Fitting a minibinder to a MerR family regulator

The site on this MerR family transcriptional regulator from Burkholderiales posed a problem of mixed chemistry. Leucine and proline offered nonpolar surface to cover, while nearby acids, arginines and backbone groups needed polar partners in exchange for any water they lost.

Target sequence: MRIGELARRTGVSERMLRYYENEGLLNPRRTDSGYREYGSDEVDAAQRIRTLSAAGLKISSIRLLLPCVLGEKPVFHPCVEARALLRGEVEKLDVRLRELSETREVVARLLNAVDTNETLAL

Starting minibinder, 88 residues: MSREEELEQVLRHAESLIEYWGREYGLNEEKARRFLRRFRRAVERGDKGELTYDRVRREKAEIALGNPRVTMYFFNYIYGAYRRLLRR

Predicted structure:
């Protein structure tokens, strides 16, 4: 298939698909005319890159992790580098969750004040 | 990181994958390590012609004993690194 069909199937823009190729994450065959040719391997890879990117991983982390992830359920190879990277990403996410929780608490307290004091002058 | 440092990181990670996948999924470790040696030499020599897409695809088929998805991601990692490290 061509890049437009890959973009439709994966929900990844053509610009991002070219970026992933430039970063070595996608390696499509070139036809004799020089056009990129994509198969099921590239669909699977693009979907996984999208998932990891949506989780907040940078390209260098995605590059290292892609060969460790199999199927819909992660089947991780027990590589020290992958384990360390994932541990670090979980720690970053825990910090963000705490910050978001603190923000939610502030808003919830304001809502409660409004609910218990008919009118608030802020 | 220098090209040399990145090459060594790629080789270490690839060796870990071969050891794990060889044990768990029956990857042909000898052929996979031979492929890694070819990759290393090609990068060290700056040889952009050594690993063509068609050659990588054929070696993938020869090495992939029973789990094509594991083999696909392994070869994609190496071929992507080859293209990246030898980018004009």
């Amino acid at each position: 298939m061509r890049i437009g069909e890959l973009a439709r199937r994966t929900g990844v823009s053509e610009r991002m698909l070219r970026y992933y190729e430039n970063e070595g994450l996608l390696n499509p065959r070139r036809t004799d005319s020089g056009y990129r040719e994509y198969g099921s391997d590239e669909v699977d890879a693009a979907q996984r890159i999208r998932t990891l990117s949506a989780a907040g991983l940078k390209i260098s982390s995605i590059r290292l992790l892609l060969p460790c992830v199999l199927g819909e359920k992660p089947v991780f190879h027990p590589c020290v580098e992958a384990r360390a990277l994932l541990r670090g990403e979980v720690e970053k996410l825990d910090v963000r969750l705490r910050e978001l929780s603190e923000t939610r608490e502030v808003v919830a307290r304001l809502l409660n004040a409004v609910d218990t004091n008919e009118t608030l002058a802020l | 990181m220098s090209r040399e440092e990145e090459l060594e990181q790629v080789l270490r990670h690839a060796e870990s994958l071969i050891e794990y996948w060889g044990r768990e999924y029956g990857l042909n470790e000898e052929k996979a390590r031979r492929f890694l040696r070819r990759f290393r030499r090609a990068v060290e020599r700056g040889d952009k012609g050594e690993l063509t897409y068609d050659r990588v695809r054929r070696e993938k088929a020869e090495i992939a004993l029973g789990n094509p998805r594991v083999t696909m991601y392994f070869f994609n990692y190496i071929y992507g690194a080859y293209r990246r490290l030898l980018r004009r």

All structures and outcomes here were computed, and none was tested experimentally. Each variant was compared with its parent, the best design up to that point. Target residues are labelled as such, and all others belong to the binder, which initially met the target through helices 1, 3 and 4.

The first variant was L17A+Y20I+V70T+R84E. On helix 1, L17 had rested on target P67 and H77, and Y20 on target H77 and P78. On helix 4, V70 had touched target L70, and R84 target R63. It ranked far worse, with no reliable placement on the target. Lost nonpolar contact may have outweighed any relief from removing the repulsion between arginines.

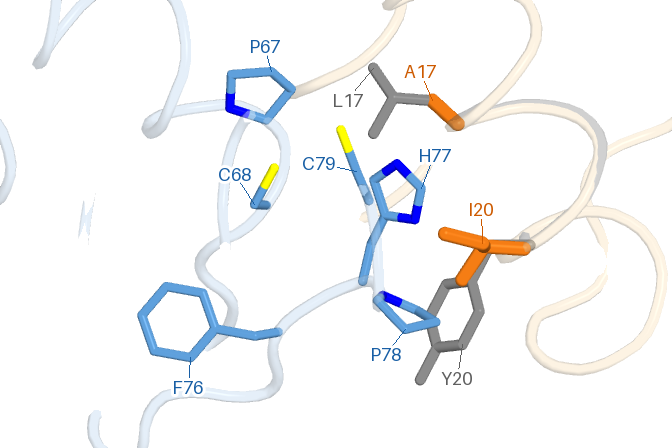
L17A and Y20I are overlaid on the parent's pose near target P67, H77 and P78, with old side chains gray, new ones orange and target residues blue. In every panel, a dashed line is a polar contact in that particular model; some don't hold up in repeat predictions, and the text doesn't count them.

D54Q+Y79V changed a helix 3 aspartate without a steady partner and a helix 4 tyrosine lying against target N27. The pair ranked worse, and its position was uncertain. Valine is short and a poor helix former, which could explain the decline, although D54Q may have contributed.

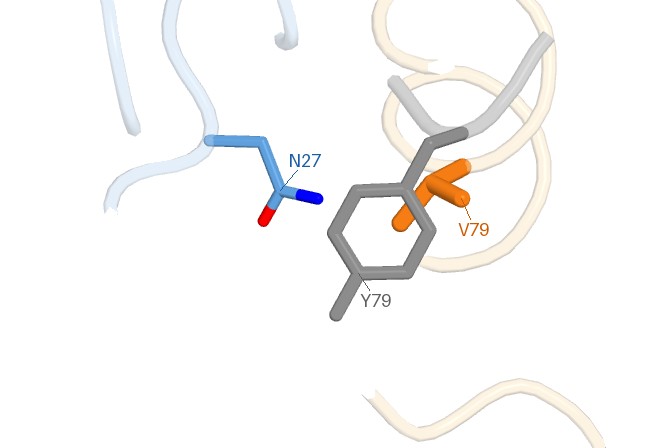
Y79V is shown beside target N27.

In R69K+Y77L, both on helix 4, the arginine had sat near the like charge of target R48, and the tyrosine against target R63 and P67. The ranking was worse, and no dependable complex emerged. Lysine kept the positive charge, while leucine probably covered less surface than the ring.

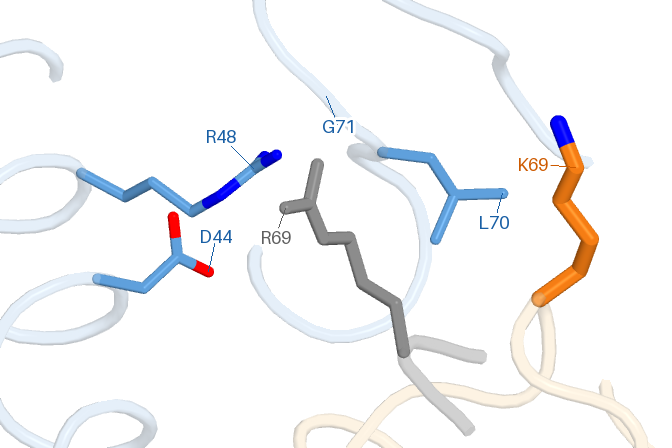
R69K is overlaid on the parent's pose near target D44, R48 and L70.

K60R+N76Q altered a helix 3 salt bridge to target D41 and a helix 4 residue that hydrogen-bonded to target N27 and the backbone of target L25. This variant ranked better and became the parent. R60 kept the bridge, and Q76 held target N27 but released target L25. Elsewhere, L17, Y20 and Y73 gained contact with target C68, L70 and V69, respectively, while V70 left target L70. Longer side chains of similar chemistry may have let the binder settle differently.

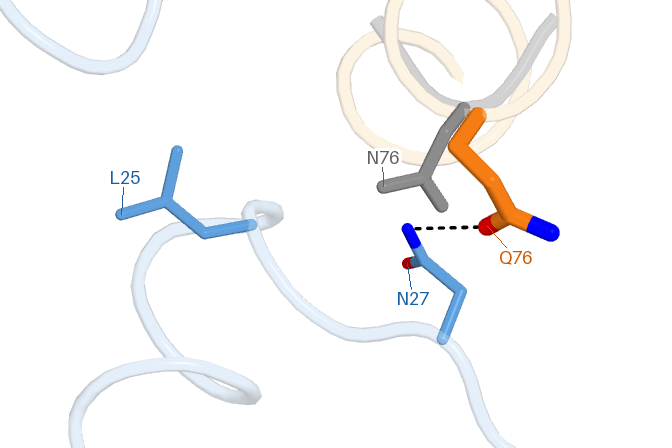
N76Q is shown with target L25 and N27.

Next came W21F+E24R+R60M+V70L. On helix 1, W21 had leaned on target L70, while R60 had paired with target D41, and E24 and V70 had no lasting contacts. The combination ranked far worse. F21 met target F76 instead, binder L70 only grazed target L70, and R24 and M60 found no steady partners. L17, Y20 and Y73 also lost some packing. The missing salt bridge was one plausible cause.

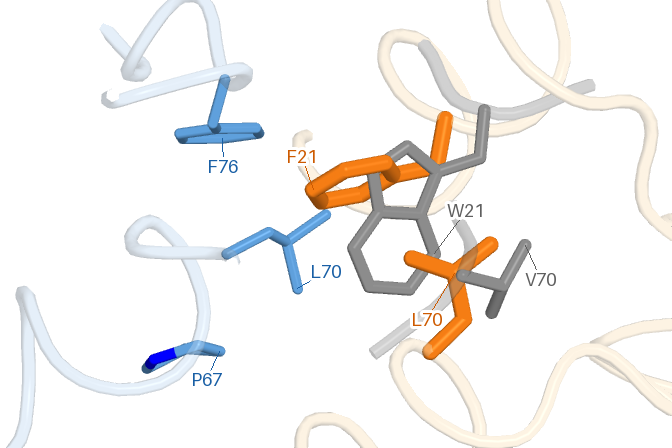
W21F and V70L appear with target P67, L70 and F76.

Y73H+Q76E changed the middle of helix 4. Y73 had hydrogen-bonded to target D44 and R48 and nestled among target A45, L66, P67 and V69, while Q76 had bonded to target N27. The result ranked far worse. H73 retained only target R48 and P67. E76 kept its bonds but lay near target E42, so repulsion between acids and thinner packing were both possible causes.

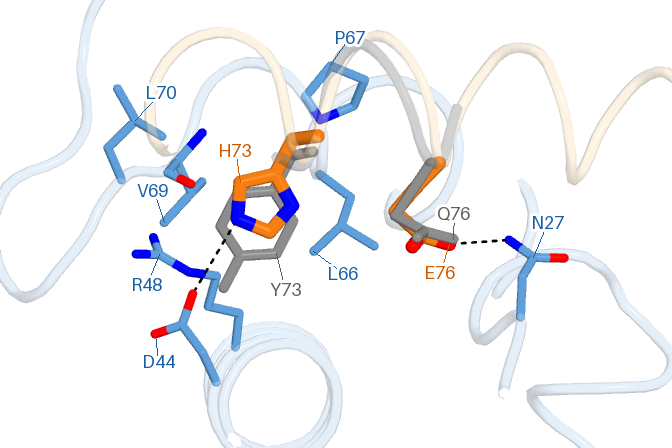
Y73H and Q76E appear with target N27, D44, R48 and P67.

S16D+Y73F+R83Y+R84E removed the hydroxyl from that same tyrosine. S16 on helix 1 had lacked a steady partner, R83 on helix 4 had brushed target E21 and N27, and R84 had lain against target R63. It ranked far worse and could not be placed reliably. Phenylalanine cannot supply tyrosine's side-chain hydrogen bonds, and the added negative charge may have suited the target's acids poorly.

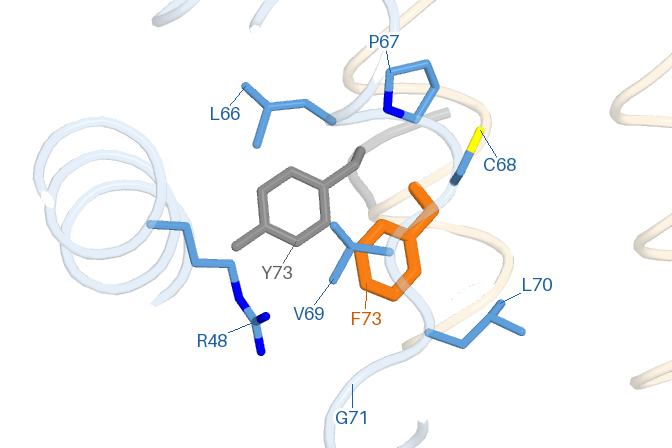
Y73F is overlaid on the parent's pose near target R48, L66, P67 and V69.

Y53D+R60K+T71I+M72L spanned helices 3 and 4. Y53 had covered target N27, P28 and R29, both R60 and M72 had contacted target D41, and T71 had no regular contact. Far worse was its ranking, with the binding geometry unresolved. Since lysine had formed the bridge from position 60 earlier, losing the Y53 ring seemed a likelier contributor than R60K.

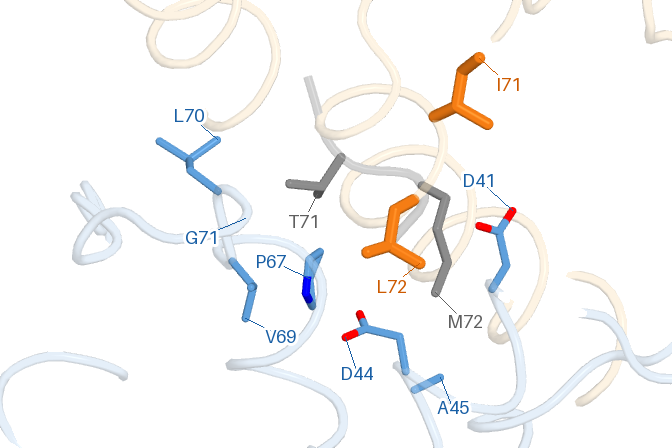
M72L and T71I are overlaid on the parent's pose near target D41, D44 and A45.

W21M+T71N replaced the tryptophan resting on target L70 and the noncontacting threonine. These swaps ranked far worse and gave no convincing arrangement. Flexible methionine may have been a poor substitute for a ring, or asparagine may have unsettled helix 4.

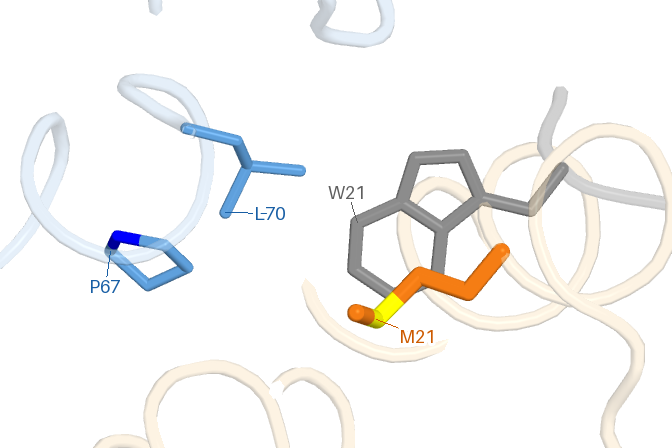
W21M is shown near target P67 and L70.

E30R+E62R+M72K+Y73N reversed charges outside the interface on helices 2 and 3, and replaced the methionine against target D41 and the tyrosine bonded to target D44 and R48. It ranked better, and all four swaps were carried forward. K72 still touched target D41 and added a salt bridge to target D44. N73 hydrogen-bonded to the backbone of target P67 and V69, while W21 gained target P67 and R69 gained target L70. Lysine may have taken over the acid as asparagine satisfied the backbone, though neither swap was tested alone.

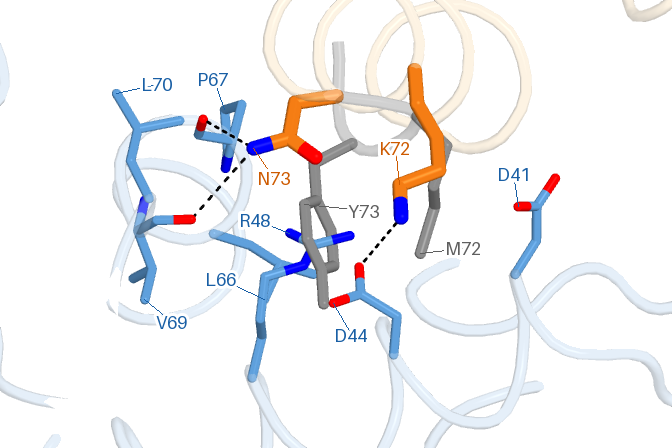
Y73N and M72K appear with target D41, D44, P67 and V69.

In Y20H+R69F+N73D+Y79L, the outgoing Y20 had touched target H77 and P78, and Y79 target N27. R69 had bonded to the backbone of target L70, and N73 to that of target P67 and V69. The variant ranked far worse, leaving no trustworthy contacts to inspect. Aspartate and phenylalanine side chains cannot donate hydrogen bonds, so backbone carbonyls may have gone unsatisfied.

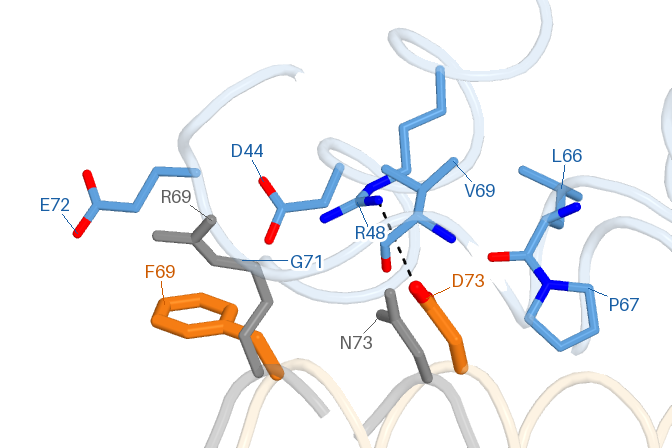
N73D and R69F appear with target D44, R48, P67 and V69.

K72R+Y79F+G80S+R83E stayed within helix 4. K72 had bridged to target D44, Y79 and R83 had rested on target N27, and G80 had skimmed target G24 and N27. This set ranked far worse, and its docking was uncertain. Serine may have crowded a close approach, or glutamate may have been repelled by the target's acids.

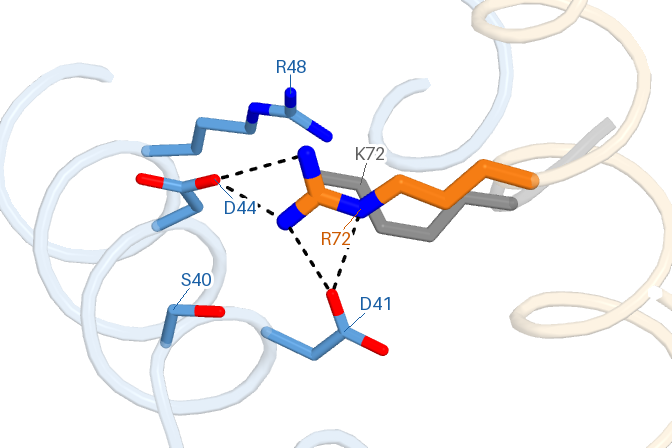
K72R is shown with target D41, D44 and R48.

S16W+D54Y+R57K+R69M changed polar contacts on three helices. In this parent, S16 had bonded to target E81 and R69 to the backbone of target L70, while D54 and R57 had formed salt bridges with target R29 and D41, respectively. It ranked far worse, without a credible placement. Trading polar partners for bulky or nonpolar groups was a likely cost.

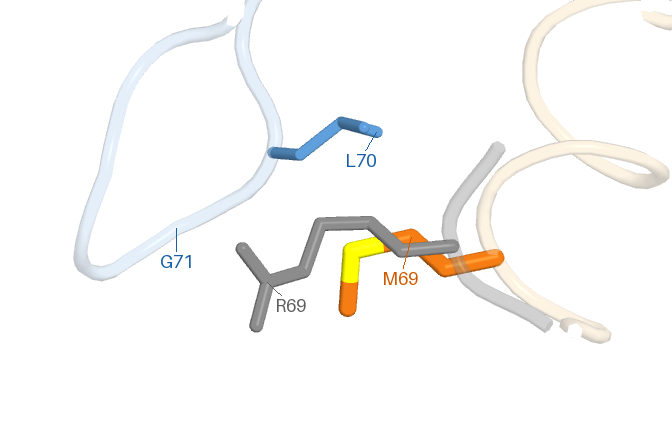
R69M is shown beside target L70 and G71.

L11A+W21F+N28D+N67D included one interface residue, W21, which had touched target P67 and hydrogen-bonded to target H77. L11 on helix 1 and the two loop asparagines had no steady contacts. The variant ranked better and became the parent. F21 only brushed target P67, and the other new residues stayed clear of the target. N73 gained a hydrogen bond to target R48, although K72 now lay near that positive charge. The contacts did not clearly explain the gain, and W21F had also appeared in a far worse variant.

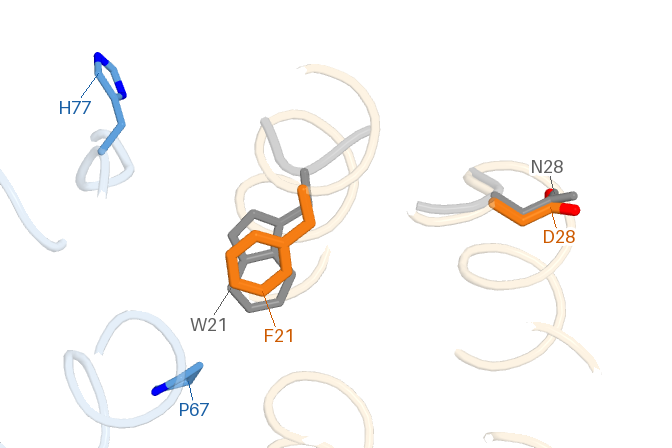
W21F and N28D are shown with target P67 and H77.

D54M+R57K altered the helix 3 residues paired with target R29 and D41. The two swaps ranked far worse, and no reliable complex was predicted. Methionine cannot form a salt bridge, and lysine may have lacked arginine's reach, but their effects could not be separated.

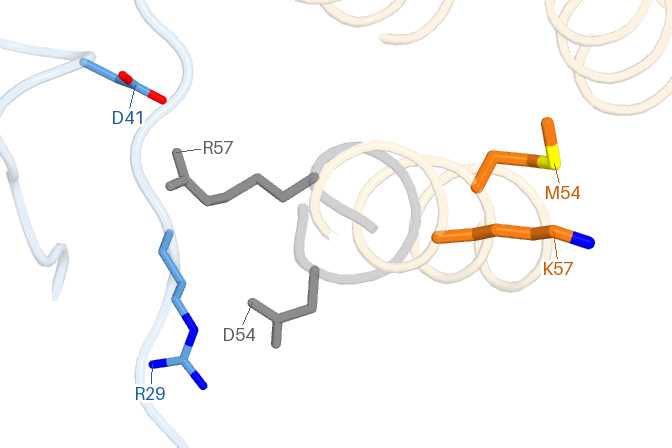
D54M and R57K are overlaid on the parent's pose beside target R29 and D41.

R12M+V70P replaced a helix 1 arginine paired with target E81 and the valine that again touched target L70. It ranked far worse, with its orientation in doubt. The lost charge pair may have mattered, as may proline's constraint on the backbone early in helix 4.

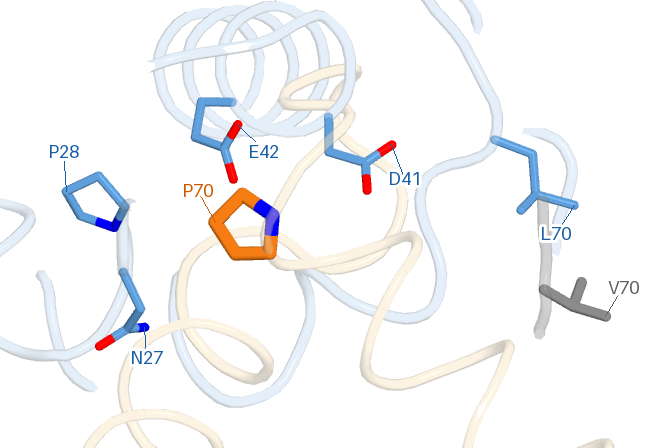
V70P is overlaid on the parent's pose, with target N27, D41, E42 and L70 drawn.

The best design was the one produced by L11A+W21F+N28D+N67D, which also carried K60R+N76Q and E30R+E62R+M72K+Y73N. It ranked far better than the start, and its interface was predicted with confidence.

Final sequence: MSREEELEQVARHAESLIEYFGREYGLDERKARRFLRRFRRAVERGDKGELTYDRVRRERARIALGDPRVTKNFFQYIYGAYRRLLRR

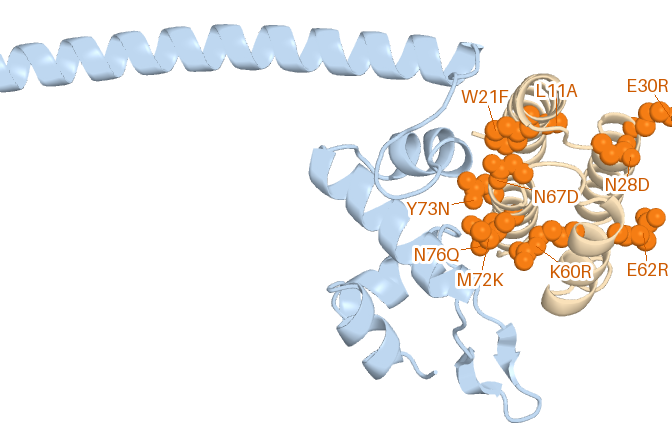
The final complex shows the target in pale blue and the binder in pale orange, with side chains that differ from the start as orange spheres.

Overall, the predictions favored complementary charges: R57 and R60 for target D41, K72 for target D44, R12 for target E81, and D54 for target R29. In the middle of helix 4 they favored neutral amides, with N73 bonding to the backbone of target P67 and V69, Q76 to the backbone of target D41, and both to target R48. Nonpolar and aromatic side chains completed the fit, with L17 and Y77 on target P67, Y20 on target H77, Y25 and V70 on target L70, Y53 on target P28 and R29, and Y79 on target N27.

The predictions disfavored variants that removed salt bridges, put acids at 73 or 76, or shrank the tyrosines at 20, 53, 77 or 79. Because every variant combined swaps, these preferences were firmer as a pattern than as a verdict on any single residue.